The starting design was an antibody Fv that sat across strands and adjoining loops of the CUB domain of human enteropeptidase. All structures and effects on binding described here were computed, not measured in a laboratory.

Target sequence: CGGPFELWEPNTTFSSTNFPNSYPNLAFCVWILNAQKGKNIQLHFQEFDLENINDVVEIRDGEEADSLLLAVYTGPGPVKDVFSTTNRMTVLLITNDVLARGGFKANFTTG

Starting design: VH: QVQLVQSGAEVKKPGASVKVSCKAFGYDGLEQNSHWVRQAPGQGLEWVGWIGFDKDRINYAQKFQGRVTMTRDTSISTAYMELSRLRSDDTAVYYCARSNKYSLRMDIWGQGTMVTVSS VL: DIQMTQSPSSVSASVGDRVTIACRASESSRLDLNWYQQRPGKAPQLLIYAVSVLQSGVPSRFSGSGSGTDFTLTINSLQPEDFATYYCQQESRSSVTFGGGTKLEIK

Predicted starting complex, target first:
């Protein structure tokens, strides 16, 4: 599904491709959340339903290859909010070639 | 399907240099970082370093600092590793590998290039 | 930086066995702990990343777990194609570190 999709406005909502319908197989989708320099990002998942173990959302503190991995979420259910220590956060949706679920819907705030 | 194809085997004398190439085929739309990992005969994996997609980030393992140079030519989808002042203990298979822009896990590997350093 | 210690260095097992391989980091770990499989004469292949996530195409008999400094790779119901050397790998700032490897041999 591509990207990176750059998001700048606090309280912006974003979702997996086709939400609330099933996300695509073999996806690699990238969202970069931005805050003003010196501010942090709080990511919140309003909806979350991924195929367990094989389909994941990775969340990183920054946009670099060596950025700290903050969380890796998979499976159904509510997931905890994620907080950055920098003003950028990368959200990755990575899915395999079988079994898709409804995906996710998320927003972020800055502070 | 992304595939990494490396240059052929090399035989070198101590003190020489070797330059190994790694060409990517089947671009999948992902920006990629190039890693080099070597394996001496009968030994484990040893990371040599990595060069970032945009060529601004280069990180070499401390052991190789000063002897290794990594470059890219994006116009031909090729990464290079040059190792100088070769010693007999540099004899190894040298693998290139890729990681996506946002991680350092190596999900695609080349077939390996045997570099033999002998008198 | 971080050093990775694998144990055992080798293990003999039979088809159908459950095998567990350990990896210990010298410092409190990050979630970026990966496992690679290398069959004889072949390049390594990514097996598991981020402690427990299976790479696409990897059979479900493989699983990863762990936290802190201690991580394990488990193979349920060992198959003939699983006889290989397994490496853990930690991503750190500016560098990558591999464990020493664990060779899994047929008994």
């Amino acid at each position: 599904c591509g990207g990176p999709f750059e998001l700048w406005e606090p309280n912006t909502t974003f979702s997996s491709t086709n939400f609330p319908n099933s996300y695509p197989n073999l996806a690699f989708c990238v969202w970069i959340l931005n805050a003003q320099k010196g501010k942090n990002i709080q990511l919140h998942f309003q909806e979350f339903d991924l195929e367990n173990i094989n389909d994941v959302v990775e969340i990183r503190d920054g946009e670099e290859a060596d950025s700290l991995l903050l969380a890796v979420y998979t499976g159904p259910g509510p997931v905890k909010d994620v907080f950055s220590t920098t003003n950028r956060m990368t959200v990755l949706l990575i899915t395999n070639d079988v079994l898709a679920r409804g995906g996710f819907k998320a927003n972020f705030t800055t502070g | 399907q992304v595939q990494l194809v490396q240059s052929g085997a090399e035989v070198k004398k101590p003190g020489a240099s070797v330059k190994v190439s790694c060409k990517a085929f089947g671009y999948d739309g992902l920006e990629q970082n190039s890693h080099w990992v070597r394996q001496a005969p009968g030994q484990g994996l040893e990371w040599v370093g990595w060069i970032g997609f945009d060529k601004d980030r280069i990180n070499y393992a401390q052991k190789f600092q000063g002897r290794v140079t990594m470059t890219r030519d994006t116009s031909i989808s090729t990464a290079y590793m040059e190792l100088s002042r070769l010693r007999s203990d540099d004899t190894a298979v040298y693998y290139c590998a890729r990681s996506n822009k946002y991680s350092l896990r190596m999900d695609i590997w080349g077939q390996g290039t045997m570099v033999t350093v002998s008198s | 930086d971080i050093q990775m210690t694998q144990s055992p260095s080798s293990v003999s097992a039979s088809v159908g066995d459950r095998v567990t391989i350990a990896c210990r980091a010298s410092e409190s770990s990050r979630l970026d702990l990966n496992w690679y499989q290398q069959r004889p004469g072949k390049a390594p292949q990514l097996l598991i990343y981020a402690v427990s996530v299976l790479q696409s195409g990897v059979p479900s008999r493989f699983s990863g777990s762990g936290s802190g400094t201690d991580f394990t790779l488990t193979i349920n119901s060992l198959q003939p194609e699983d006889f290989a050397t397994y490496y853990c790998q930690q991503e750190s700032r500016s560098s990558v570190t591999f464990g020493g490897g664990t060779k899994l041999e047929i008994k």

Numbering is sequential along each chain; binder residues are marked VH or VL, and unmarked residues belong to the target. In CDR-H3, VH Tyr102 lay against Phe28, Val30, Glu63, Thr90 and Leu92, and its backbone hydrogen-bonded to Arg60. VH Arg57 formed salt bridges with Glu64 and Asp66, while VH Arg105 paired with Glu58, close to the like-charged Arg60. CDR-L1 covered Leu68, Leu69 and Ala71, and VL Val53 met Val56.

The first variant put glutamate in place of VL Asp32, which formed a salt bridge with Arg60 and rested on Leu69. Modelled with the target, it seemed no different as a binder and was not kept. Glutamate preserved both interactions, suggesting that the site had room for either acid.

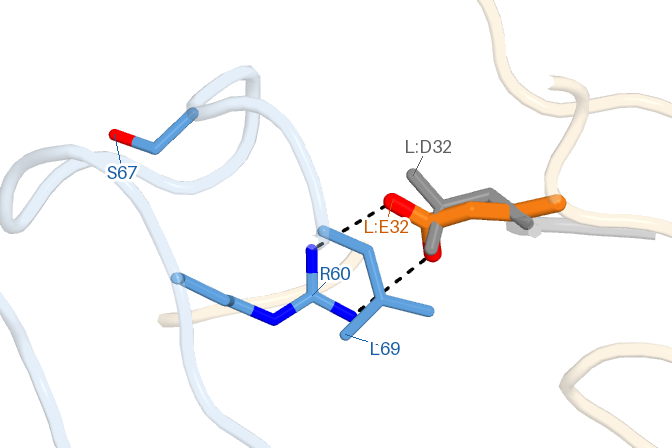
Glutamate in place of VL Asp32, with the old side chain in gray, the new in orange, and target Arg60, Ser67 and Leu69 in blue. Only one of the repeated predictions is pictured each time, with dashes for its possible hydrogen bonds; the text goes by what most predictions agree on, which may be fewer bonds.

The same glutamate was next combined with serine in place of VH Asp54, a CDR-H2 residue without lasting target contact. This variant was expected to bind about as avidly as the baseline, still the starting design. The serine made no steady contact either. Hydrogen bonds appeared from VL Glu32 to the Leu69 backbone and from VL Tyr49 to Glu58, but VL Leu31 left Ala71, perhaps offsetting them.

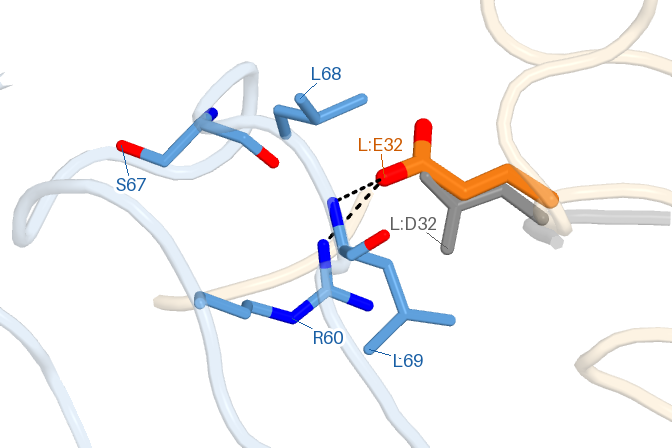
Glutamate in place of VL Asp32, beside target Arg60, Ser67, Leu68 and Leu69.

Methionine in place of VH Phe53, which had no steady partner, came with asparagine in place of VH Ser103, which grazed Arg60 and Ala65. The pair was predicted to underperform the baseline and was dropped. Both positions made much the same contacts as before. Elsewhere, VH Lys101 gained a salt bridge with Glu63, but VH Arg57 lost Asp66 and packing on Phe28 and Ala71 thinned, possibly because the loops had shifted.

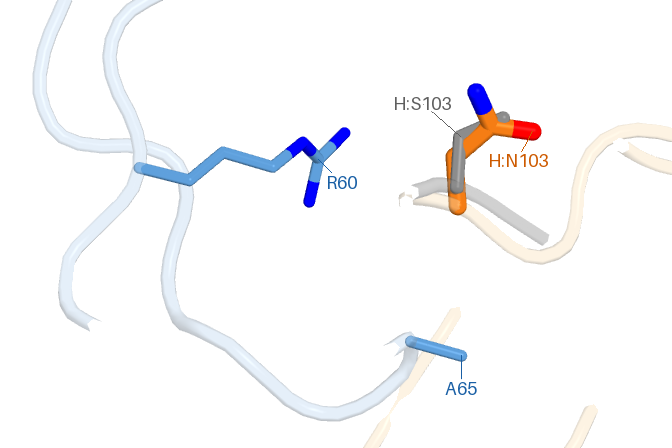
Asparagine in place of VH Ser103, beside target Arg60 and Ala65.

Glutamate in place of VL Asp32 was then paired with phenylalanine in place of VL Ser52, a CDR-L2 residue that did not engage the target. In the model this seemed a slightly stronger binder, and it became the baseline. The ring lay against Ile53 and Val72, while the glutamate stayed on Leu69 and exchanged the Arg60 salt bridge for a hydrogen bond to the Leu69 backbone. Since glutamate alone had been neutral, the gain probably came from adding a ring that covered those hydrophobic side chains.

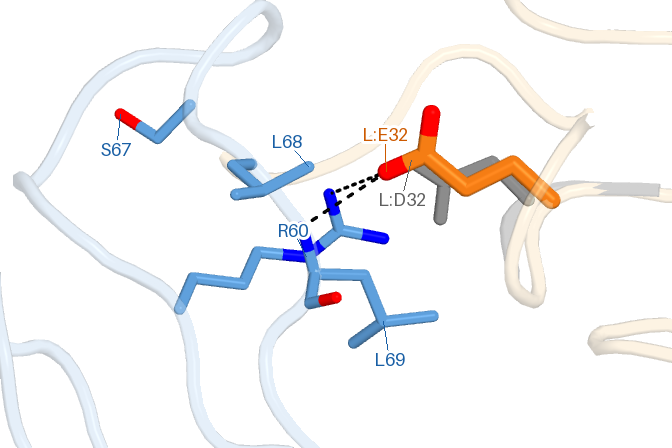
Glutamate in place of VL Asp32, with target Arg60, Ser67, Leu68 and Leu69.

The next variant carried isoleucine in place of VH Leu30 in CDR-H1 and glutamate in place of VH Asp107 in CDR-H3; neither old residue held a steady contact in the new baseline. Predicted binding was about as avid as before, and neither mutation was retained. The isoleucine reached Phe28 and the glutamate found no partner, while CDR-L1 lost contacts with Leu69, so gains and losses may have cancelled.

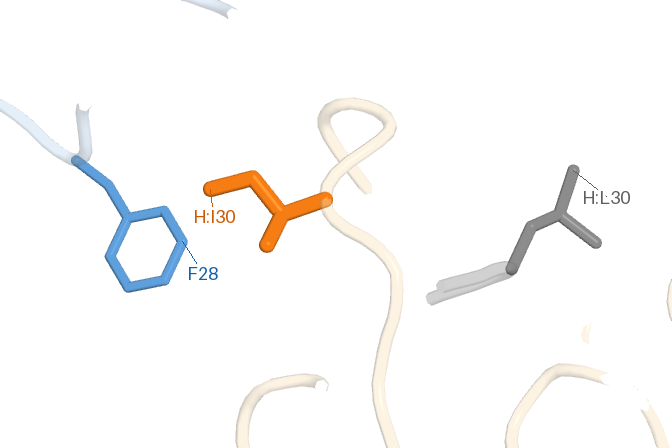
Isoleucine in place of VH Leu30 near target Phe28, with the old binder overlaid on the new pose.

Asparagine was tried in place of VL Arg93, which brushed Asp66 from CDR-L3. The mutation roughly matched the baseline in the prediction and was set aside. Asparagine made no lasting contact, although neighbouring VL Ser94 gained a hydrogen bond to Asp66. The arginine's charge had apparently contributed little.

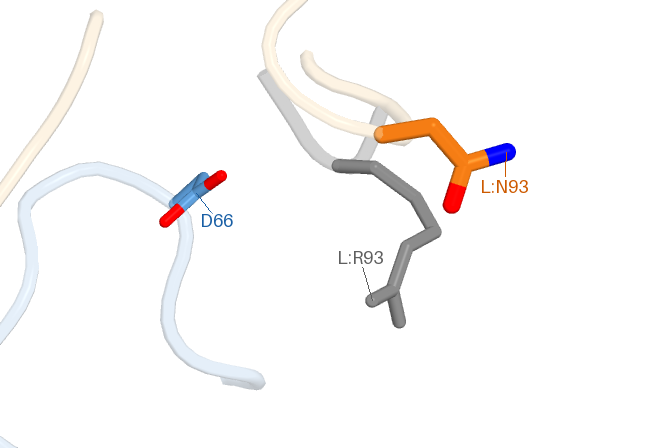
Asparagine in place of VL Arg93, near target Asp66.

Threonine was then put in place of VH Tyr102, which spanned Phe28, Val30, Glu63, Thr90 and Leu92. As modelled, the variant appeared a far weaker binder and was discarded. It could not be placed reliably on the target, leaving its contacts uncertain. A short, branched side chain presumably could not cover the broad, largely nonpolar surface that the ring had occupied.

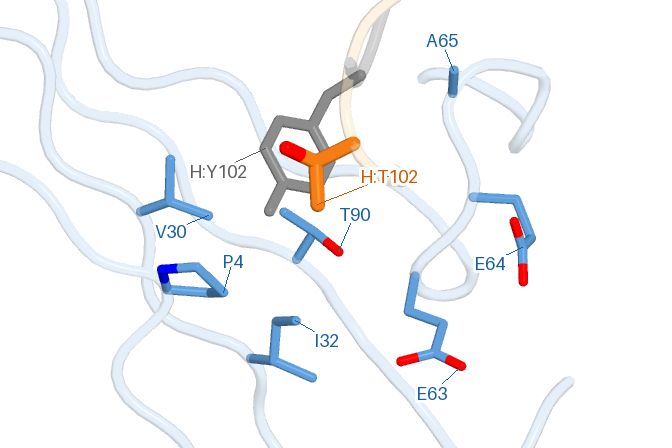
Threonine in place of VH Tyr102, with target residues including Val30, Ile32, Glu63 and Thr90.

Valine in place of VH Asn33, which skimmed Ala65, accompanied glutamate in place of VL Tyr49, a framework residue lightly touching Val56, Glu58 and Ile94. This variant was expected to bind far less avidly than the baseline and was rejected. Valine still only skimmed Ala65, whereas the new carboxylate sat close to Glu58. Charge repulsion was a likely cause, although the mutations were not tested separately.

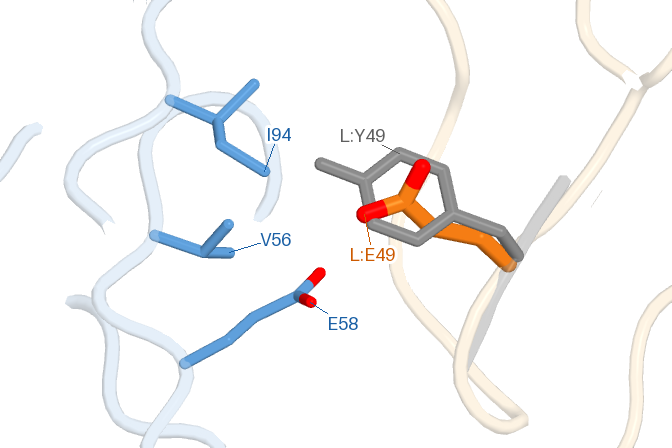
Glutamate in place of VL Tyr49, beside target Val56, Glu58 and Ile94.

Isoleucine in place of VH Leu30 returned alongside tyrosine in place of VH Glu31, both at positions lacking steady contact. The pair was computed to outperform the baseline slightly and was carried forward. Isoleucine again met Phe28, while tyrosine found no consistent partner. That same isoleucine contact had appeared in a neutral variant, so the contacts did not settle which mutation helped.

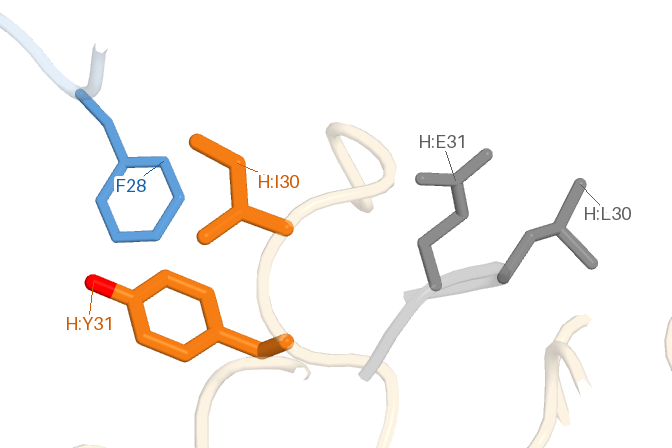
Isoleucine and tyrosine in place of VH Leu30 and VH Glu31, with target Phe28 and the old binder overlaid on the new pose.

Leucine was next put in place of VL Val96, a CDR-L3 residue with no stable hold on the target. The modelled variant seemed a stronger binder and became the baseline. Leucine made no steady contact itself; VH Leu104 gained packing against Asp66, and VH Tyr102 lost Glu63. The larger side chain may have supported CDR-H3 from within the Fv, but direct contacts did not explain the gain.

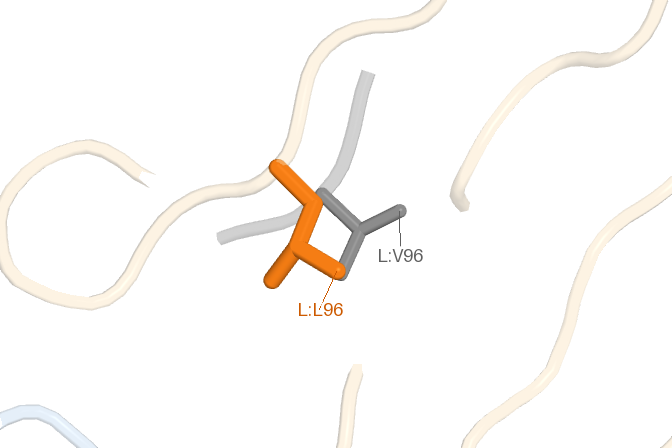
Leucine in place of VL Val96, with no target residue near enough to be drawn.

Serine in place of VH Gly52, which lacked a target partner, came with leucine in place of VH Lys101, by now only grazing Glu64 and Ala65. The variant was predicted to bind about as avidly as the baseline and was not adopted. Serine remained unengaged and leucine grazed the same residues, suggesting that the lysine's charge mattered little despite the nearby acids.

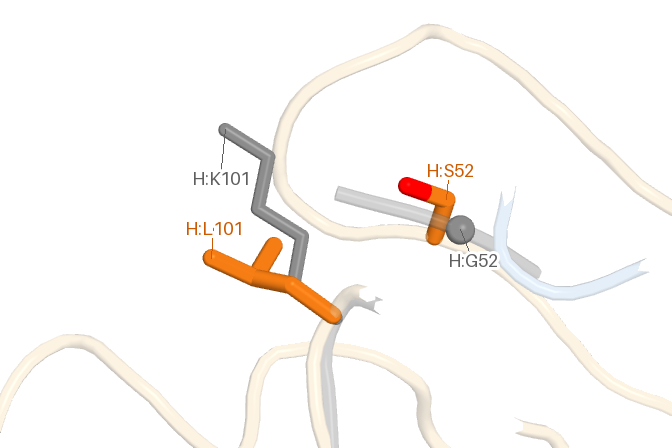
Leucine in place of VH Lys101 and serine in place of VH Gly52, with no target residue close enough to show.

Another variant put phenylalanine in place of VH Asn100, which rested on Phe28, and threonine in place of VH Ser103, at the fringe of Arg60 and Ala65. It underperformed the baseline in the prediction and was dropped. The new ring covered Phe28 and Val30, and threonine made only glancing contacts. VH Tyr102 exchanged Phe28 and Leu92 for Ile32 and Glu63, and VH Ile30 also lost Phe28. Added bulk on either side may have pushed the tyrosine from its seat.

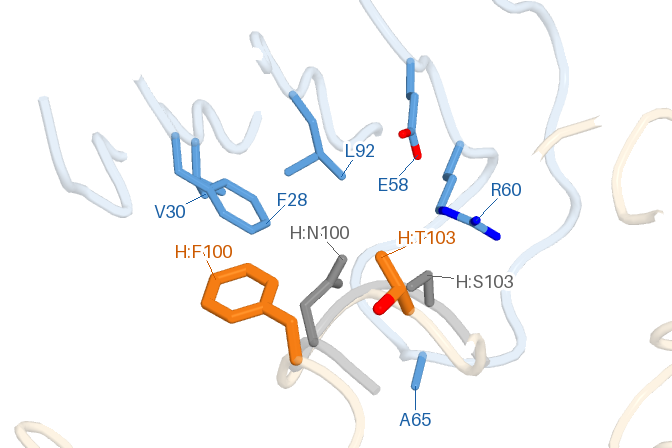
Phenylalanine and threonine in place of VH Asn100 and VH Ser103, with target residues including Phe28, Val30, Arg60 and Leu92.

Leucine in place of VH Lys101, at the edge of Glu64 and Ala65, was retried with isoleucine in place of VH Met106, which had no steady contact. Modelled in the complex, this variant seemed no different as a binder, and the baseline stood. Leucine only brushed Ala65 and isoleucine stayed unengaged, consistent with both side chains being peripheral.

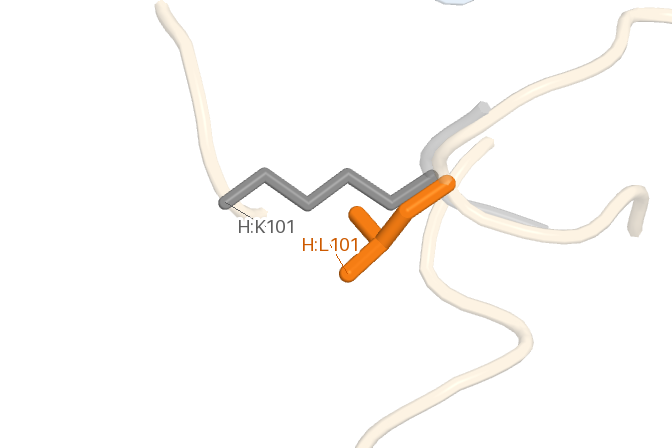
Leucine in place of VH Lys101, with no target residue within drawing distance.

Tyrosine in place of VH Arg57, the salt-bridge partner of Glu64 and Asp66, was combined with phenylalanine in place of VL Arg30, which lay on Leu68. Expected binding was about as avid as the baseline's, and the pair was not kept. Tyrosine hydrogen-bonded to Glu64 and lay against it, while phenylalanine scarcely reached Leu69 and Leu70. These contacts, with new packing of VH Trp50 against Ala65, may have compensated for the lost salt bridges.

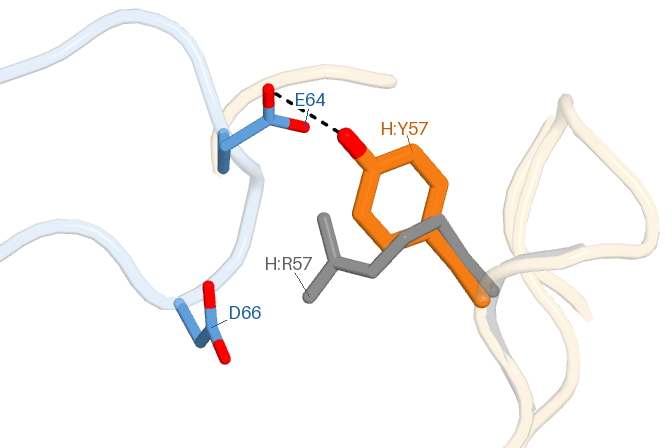
Tyrosine in place of VH Arg57, beside target Glu64 and Asp66.

The best design overall carried VH Ile30, VH Tyr31, VL Glu32, VL Phe52 and VL Leu96. It was predicted to be a far better binder than the start, with a confidently modelled interface.

Final design: VH: QVQLVQSGAEVKKPGASVKVSCKAFGYDGIYQNSHWVRQAPGQGLEWVGWIGFDKDRINYAQKFQGRVTMTRDTSISTAYMELSRLRSDDTAVYYCARSNKYSLRMDIWGQGTMVTVSS VL: DIQMTQSPSSVSASVGDRVTIACRASESSRLELNWYQQRPGKAPQLLIYAVFVLQSGVPSRFSGSGSGTDFTLTINSLQPEDFATYYCQQESRSSLTFGGGTKLEIK

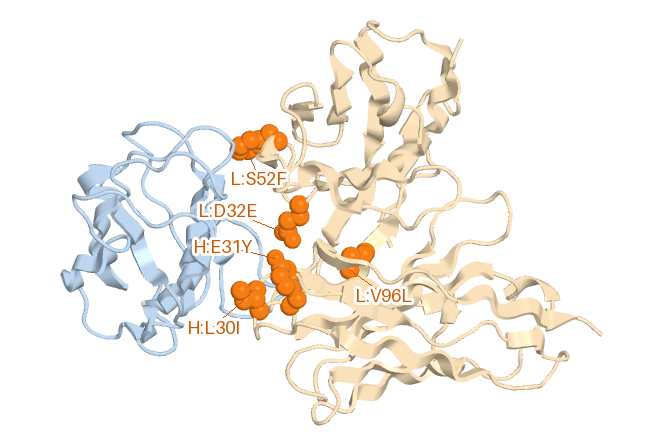
The final complex, with the target in pale blue, the binder in pale orange and the side chains that differ from the start as orange spheres.

The predictions favored a large aromatic side chain at VH 102, seated on Phe28, Val30, Thr90 and Leu92, with VH Ile30 and VH Asn100 sharing Phe28. They also favored hydrophobic cover of Ile53, Val56 and Val72 by CDR-L2, including phenylalanine at VL 52, and leucine at VL 96 despite its lack of direct contact. VL Leu31 and an acid at VL 32 covered Leu69. The target's acids were met by positive charges or hydrogen-bond donors: VH Arg105 and VL Tyr49 at Glu58, and VH Arg57 and VL Ser94 at the loop bearing Glu64 and Asp66, although tyrosine at VH 57 was tolerated in one pairing. The predictions argued against a small residue at VH 102 and, on evidence from paired mutations only, against an acid at VL 49 or added bulk at VH 100 and VH 103.